# Substitutions in a helical minibinder against 3-deoxy-manno-octulosonate cytidylyltransferase

The binder covers a patch of loops, helices and a little strand on 3-deoxy-manno-octulosonate cytidylyltransferase from Pseudomonadota. Acidic side chains dot this surface, alongside a proline and aromatic rings. All structures and binding effects described here are predicted by computer, not measured.

Target sequence: MTQAFTVVIPARYASTRLPGKPLQDIAGQPMIQRVWNQARKSAASRVVVATDDERILAACQGFGAEALLTRAEHNSGTDRLEEVASRLGLASDAIVVNVQGDEPLIPPALIDQVAANLAAHPEAAIATLAEPIHEVSALFNPNVVKVATDIDGLALTFSRAPLPWARDAFARDRDSLPEGVPYRRHIGIYAYRVGFLADFVAWGPCWLENAESLEQLRALWHGVRIHVADARENMLPGVDTPEDLERVRRVLGG

Starting binder: MTELDRIFRSRRRRFRRLARLLRRYRRAGDDGSPEYQALVRRVTRARRRLYRLRRERRRARAAS

Predicted starting complex, target first:
């Protein structure tokens, strides 16, 4: 049984490395339109762009997307997500999927996957994805977030450090992955229950999330369960730099 | 400790107990049974109650 869900696409105008990033052209369409097209291919019952900027709002209206002008002062994308859920009057059990405005290649199947997983796990307030780590250099890279789960697929924790620490193996050799350890990297796509978003924003940051710079640790710190599954498709990197933009232009423009 | 805090902690324990039972059924592959579906409904109701109680606690603290 599937539950209806809403996709929210947050998009801010400000970007240090790509001015006006959501409006950058990708093979004839602004980036935000590319993301919106992918989200529309999912099973979402509604797709809403949430932006702090009138130019992005106008662009969305121009290509027919539902868009909301949200407060510019939000500390995080999750705060913006909570504003949207509240303004749309979504029920506390409703599912929202956060699709980043800088992921024009996001597979619709992954959007569907996190929503379905959250619906199937009523004990969780969040669902997200991971993928196997195949290279030891990724395990030691602090920009790669590692996740460990219990037998039920519920997150034990997330860390920028190697997780788990294979004490004996790494005492002998740090240049290869230990056999028999299913190291996994986090893929930053999330489904949330709306009632949880209100709690999350009201709690504010905790010391653990600040130490790792990982916002999802706030949920675990408060005893909230996060479901994690391996992604059904590869998630390609989003767009942050001009090099990323050119890569995506080649993919979508040939 | 306030009365709302006591009620919240009691309902959180119940939610957690029901969630553990639900996971045991799921591990056993028993996720198609009438018993499993009843547990899903109980967990869902308990979750809704916790969301309401958290809102009430926030309102009470803001008013004090």

The binder is 64 residues long and meets the target with two helices. Each design is made from, and compared with, the best so far, called the reference. The starting binder is the first reference.

## R16N, V43N, Y51W and R58Y

What happens when two asparagines and two new aromatic side chains arrive together?

The design ranks far worse and has no reliable pose. In the reference, binder Val43 rests on target Pro122, Tyr51 lies against target Gly195 and Phe196, and Arg58 pairs with target Asp199, while Arg16 is peripheral. Losing a nonpolar contact and a salt bridge may contribute, but no substitution is isolated.

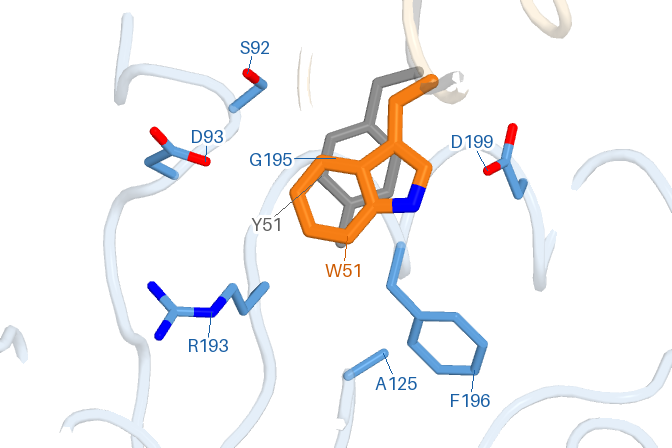
Y51W is overlaid on the reference pose near target Gly195 and Phe196, with the old side chain gray, the new one orange and target residues blue. Here and below, any dashes link polar atoms that lie close in one sampled model; the description keeps to bonds found in a majority of the models.

## R23Q, R47Y, R48Y and Y51L

Can neutral residues replace three arginines while leucine replaces a tyrosine?

The calculation strongly disfavors this set and cannot place the binder confidently. Binder Arg23 ordinarily forms a salt bridge with target Asp152, as Arg47 and Arg48 do with target Asp93. Glutamine and tyrosine can hydrogen-bond but lack the complementary charge, a plausible cost.

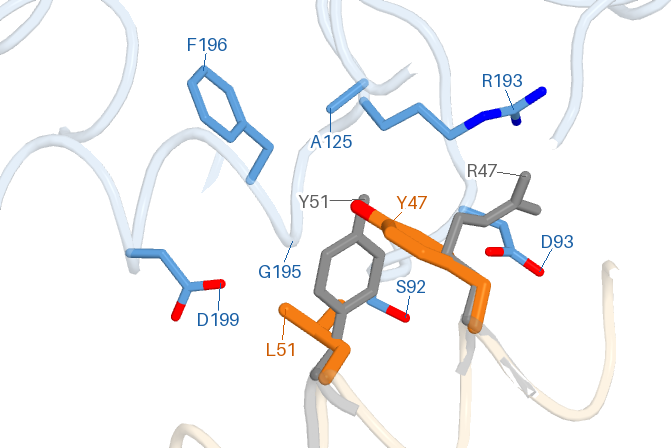
Y51L and R47Y are overlaid on the reference pose near target Asp93, Arg193 and Phe196.

## Y36K and R54D

How does helix 2 fare with a new lysine and an aspartate?

The design underperforms badly in silico, leaving its pose uncertain. Binder Tyr36 only grazes target Ala120 in the reference, whereas Arg54 lies against target Trp203 and pairs with Asp199. Aspartate would set one acid beside another, making repulsion a likely factor.

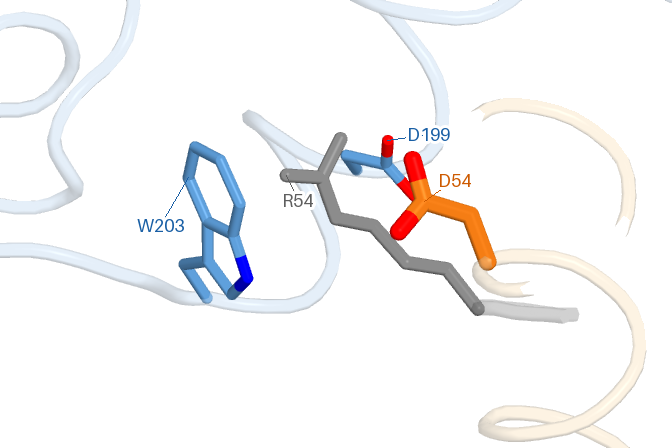
R54D is overlaid on the reference pose beside target Asp199 and Trp203.

## R16L, R23K, T44L and R47E

What comes of introducing two leucines, a lysine and a glutamate?

The combination is predicted to be very damaging, and no dependable pose emerges. In the reference, binder Arg47 pairs with target Asp93 and hydrogen-bonds to the backbone of target Pro122. Glutamate can do neither, which may outweigh any attraction to nearby target Arg193. The other substitutions could also contribute.

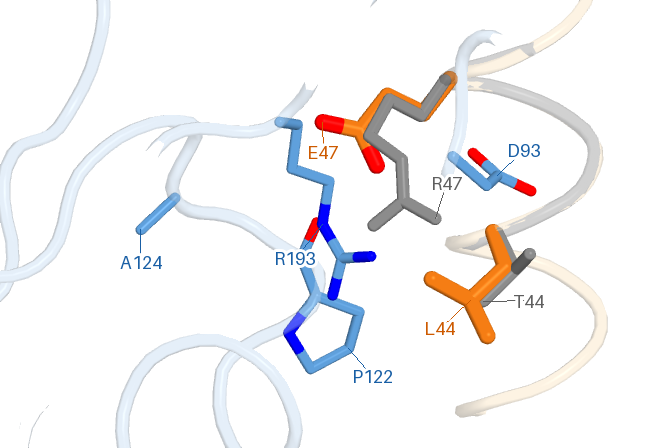
R47E and T44L are overlaid on the reference pose near target Asp93, Pro122 and Arg193.

## V43L and Y51W

What does enlarging two contact residues do?

The pair is predicted to be tolerated, ranking about level with the reference, which stays. Binder Leu43 keeps valine's contact with target Pro122 and also reaches Glu123. Binder Trp51 covers target Gly195 and Phe196, as tyrosine does, and extends to Ser92, Asp93 and Arg193. The contacts do not explain why this broader coverage brings no gain.

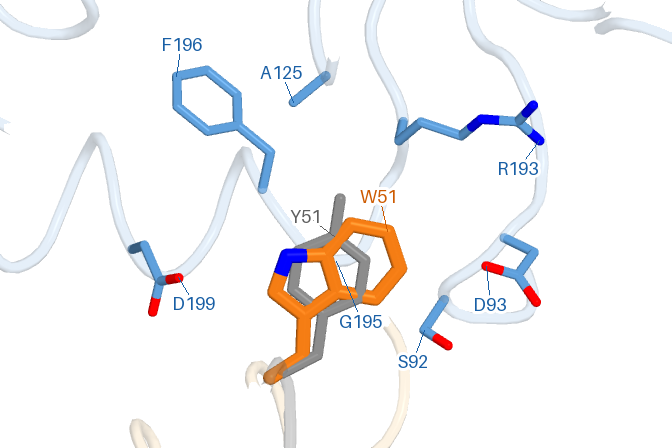
Y51W is shown among target Ser92, Asp93, Arg193, Gly195 and Phe196.

## F15Q and L22V

How do a polar residue and a shorter aliphatic one suit helix 1?

They rank far worse, without a trustworthy pose. In the reference, binder Phe15 leans on target Glu123 and binder Leu22 on target Pro122. Glutamine lacks the broad ring and valine has less reach, so packing around this loop probably suffers.

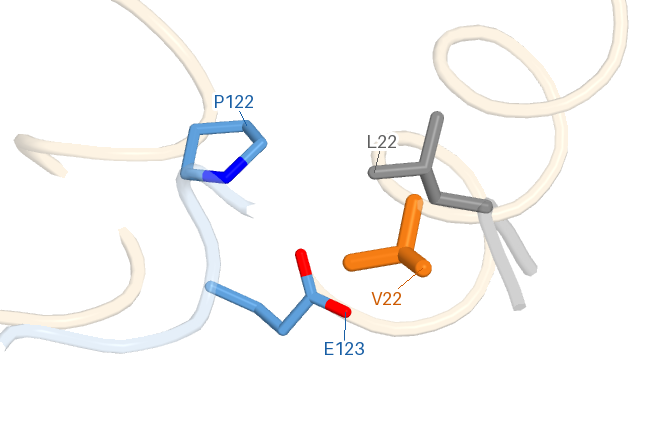
L22V is shown beside target Pro122 and Glu123.

## T44V and Y51W

What if tryptophan is paired with a threonine-to-valine substitution?

This design outperforms the reference in silico and replaces it, carrying both substitutions forward. Binder Trp51 again adds target Ser92, Asp93 and Arg193 to tyrosine's contacts, and binder Ala19 now meets target Glu123. Binder Val44, like threonine, only brushes target Asp93 and Pro122. Trading its hydroxyl for a methyl may favor the helix, but neither substitution is tested alone.

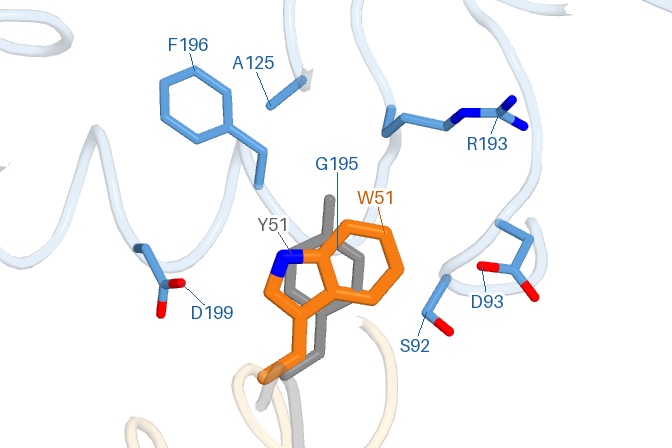
Y51W is shown with target Ser92, Asp93, Arg193 and Phe196.

## R26K and R27M

Can lysine and methionine stand in for neighboring arginines?

The pair is heavily disfavored by the calculation, with no reliable placement. In the reference, binder Arg26 touches target His121 and pairs with Glu123, while binder Arg27 pairs with target Asp152. Methionine removes a charge, and lysine has less reach and fewer hydrogen-bond donors than arginine. Either could matter.

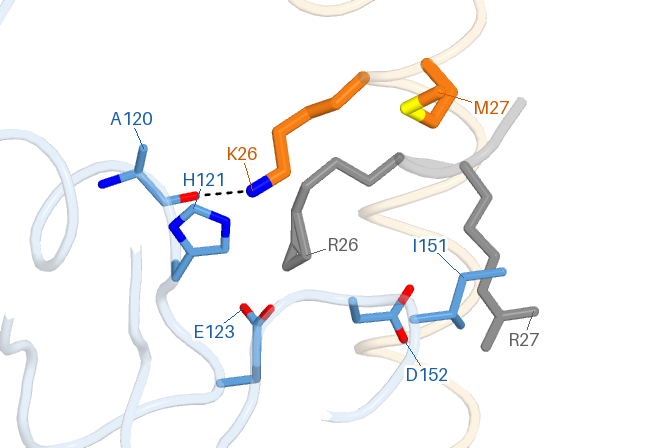
R26K and R27M are shown near target His121, Glu123 and Asp152.

## R11T, Q37A, A46V and W51F

How does phenylalanine at position 51 fare alongside three peripheral substitutions?

The design ranks worse. Binder Phe51 retains target Ser92, Gly195 and Phe196 but loses Asp93 and Arg193, though binder Arg58 gains target Ala198. Binder positions 11 and 46 make no lasting contact before or after, and Ala37 loses glutamine's faint touch on target Met1. The smaller ring is a plausible but unproven cause.

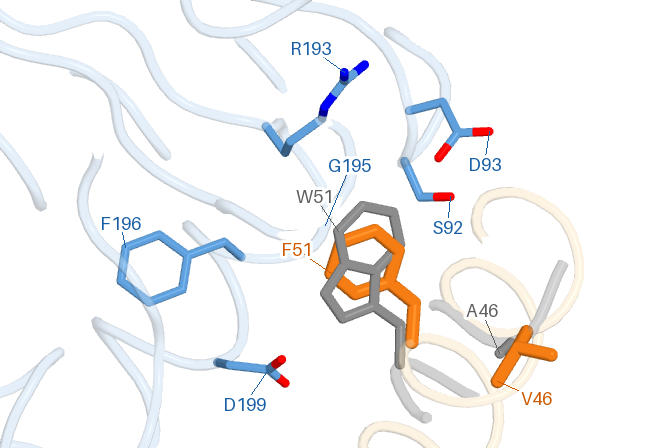
W51F and A46V are shown with target Asp93, Arg193 and Phe196.

## L22F, R27M, R47A and R48Y

What follows when a leucine becomes aromatic and three arginines become neutral?

The predicted damage is large, and the pose is unresolved. The substitutions remove the salt bridges from binder Arg27 to target Asp152 and from binder Arg47 and Arg48 to target Asp93. Poorer charge matching seems likely to matter, although the added bulk by target Pro122 could too.

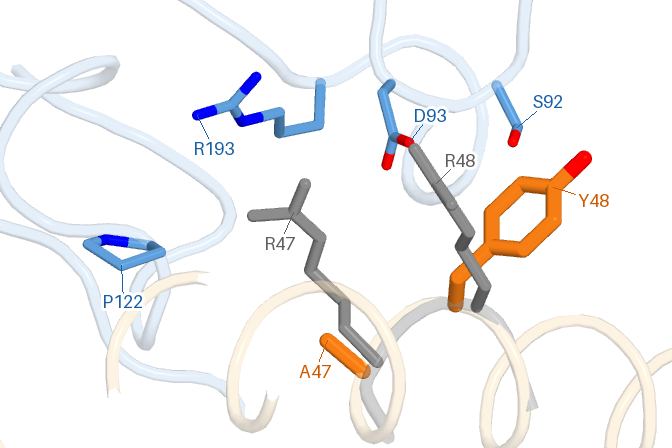
R48Y and R47A are overlaid on the reference pose near target Asp93 and Pro122.

## F15L, V44I, R47E and R54P

How do glutamate and proline fare together with two nonpolar swaps?

They underperform severely in silico and yield no credible pose. Binder Glu47 would face target Asp93 with a like charge. Binder Pro54 gives up arginine's salt bridge to target Asp199 and, lacking a backbone amide hydrogen, may distort helix 2. The milder swaps cannot be judged separately.

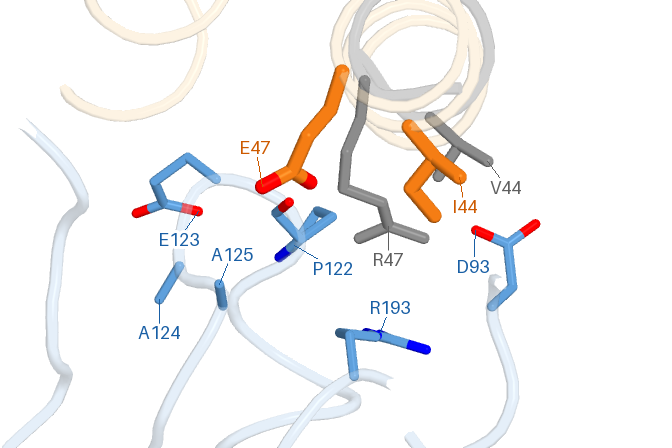
R47E and V44I are overlaid on the reference pose near target Asp93, Pro122 and Arg193.

## F15A and R23E

What results from trimming a ring and reversing a charge on helix 1?

The design ranks far worse, with its placement in doubt. Binder Ala15 lacks the ring that rests on target Glu123. Binder Glu23 would confront target Asp152, arginine's salt-bridge partner, and any attraction to nearby target Arg225 apparently fails to compensate.

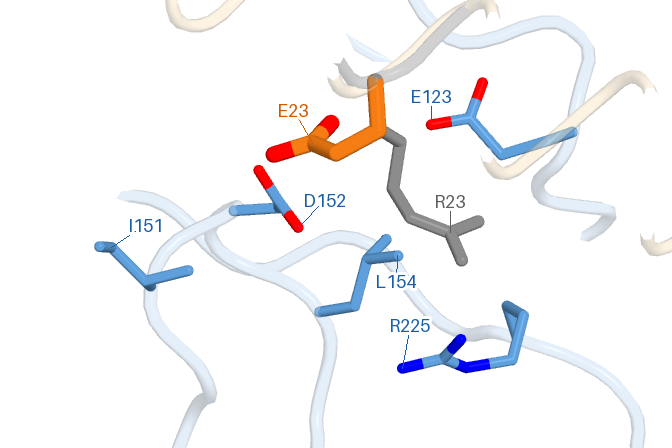
R23E is overlaid on the reference pose near target Glu123, Asp152 and Arg225.

## A19G, R42E, V43L and A46V

What happens when Leu43 returns with a glycine, a glutamate and a valine?

The set is predicted to be advantageous, and all four substitutions enter the reference. Binder Leu43 adds target Glu123 to valine's contact with Pro122. Binder Gly19 has only slight contact with Glu123, where alanine packs against it, and binder Arg23 gains a salt bridge to that acid. Removing the methyl may make room for this pairing, though the credit cannot be divided. Binder positions 42 and 46 still make no stable target contact.

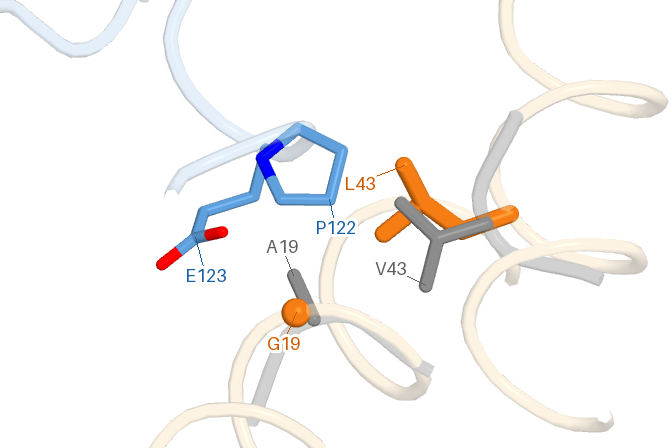
V43L and A19G are shown beside target Pro122 and Glu123.

## L22F and R23N

How do phenylalanine and asparagine work side by side?

The calculation disfavors them. Binder Phe22 reaches target Glu123 as well as Pro122. Binder Asn23 hydrogen-bonds to target Glu123 and touches Asp152, but forfeits arginine's salt bridges to both and its contact with Leu154.

Elsewhere, binder Arg27 gains target Ile151, but binder Arg26 loses its salt bridge to target Glu123, Leu43 its packing there, and Val40 its packing on target Pro122. The new contacts seem a poor trade for those lost.

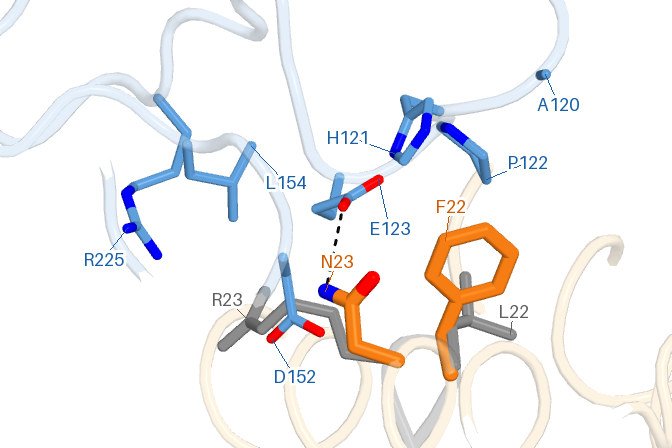
R23N and L22F are shown with target Pro122, Glu123 and Asp152.

## R23L, R26K, R27F and R47P

What does replacing four interface arginines do?

The design falls far below the reference in silico and has no convincing pose. Binder Leu23 and Phe27 cannot keep the salt bridges to target Asp152, and Lys26 may pair differently with target Glu123. Binder Pro47 removes a partner of target Asp93 and could kink the helix.

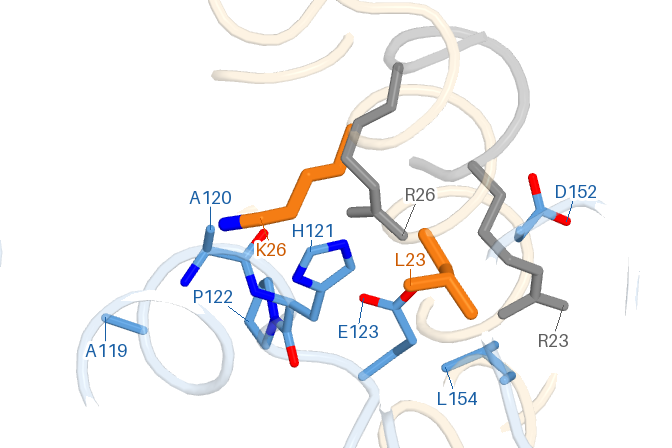
R23L and R26K are overlaid on the reference pose near target His121, Glu123 and Asp152.

## What does this target want from a binder?

The best design carries A19G, R42E, V43L, T44V, A46V and Y51W. It ranks far better than the start, and its interface is predicted with confidence.

Final binder: MTELDRIFRSRRRRFRRLGRLLRRYRRAGDDGSPEYQALVRELVRVRRRLWRLRRERRRARAAS

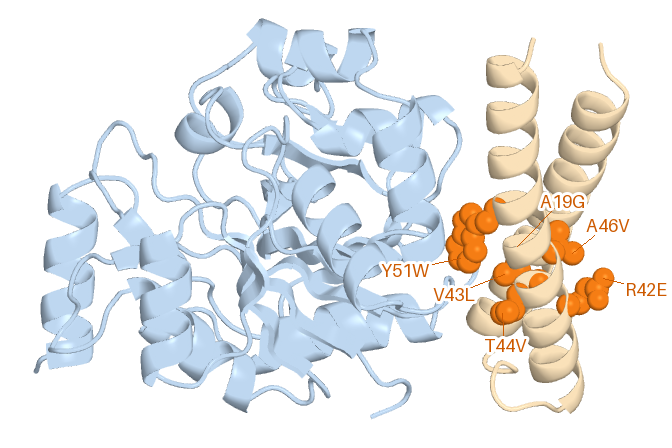
The whole final complex is shown with the target pale blue, the binder pale orange and side chains that differ from the start as orange spheres.

The predictions favor arginines facing the target's acids. Binder Arg23, Arg26 and Arg27 serve target Glu123 and Asp152 between them, Arg47 and Arg48 pair with target Asp93, and Arg54 and Arg58 pair with target Asp199.

They also favor nonpolar packing around target Pro122 and Glu123, supplied by binder Phe15, Leu22, Val40 and Leu43. Tryptophan at binder position 51 offers a broad ring spanning target Asp93, Arg193 and Phe196. Like binder Gly19, Leu43 and Val44, it is supported only in combination with other substitutions.

The predictions argue against neutralizing or reversing the interface arginines, shrinking binder Phe15, Leu22 or Trp51, and putting proline in helix 2, although each warning rests on designs with more than one substitution.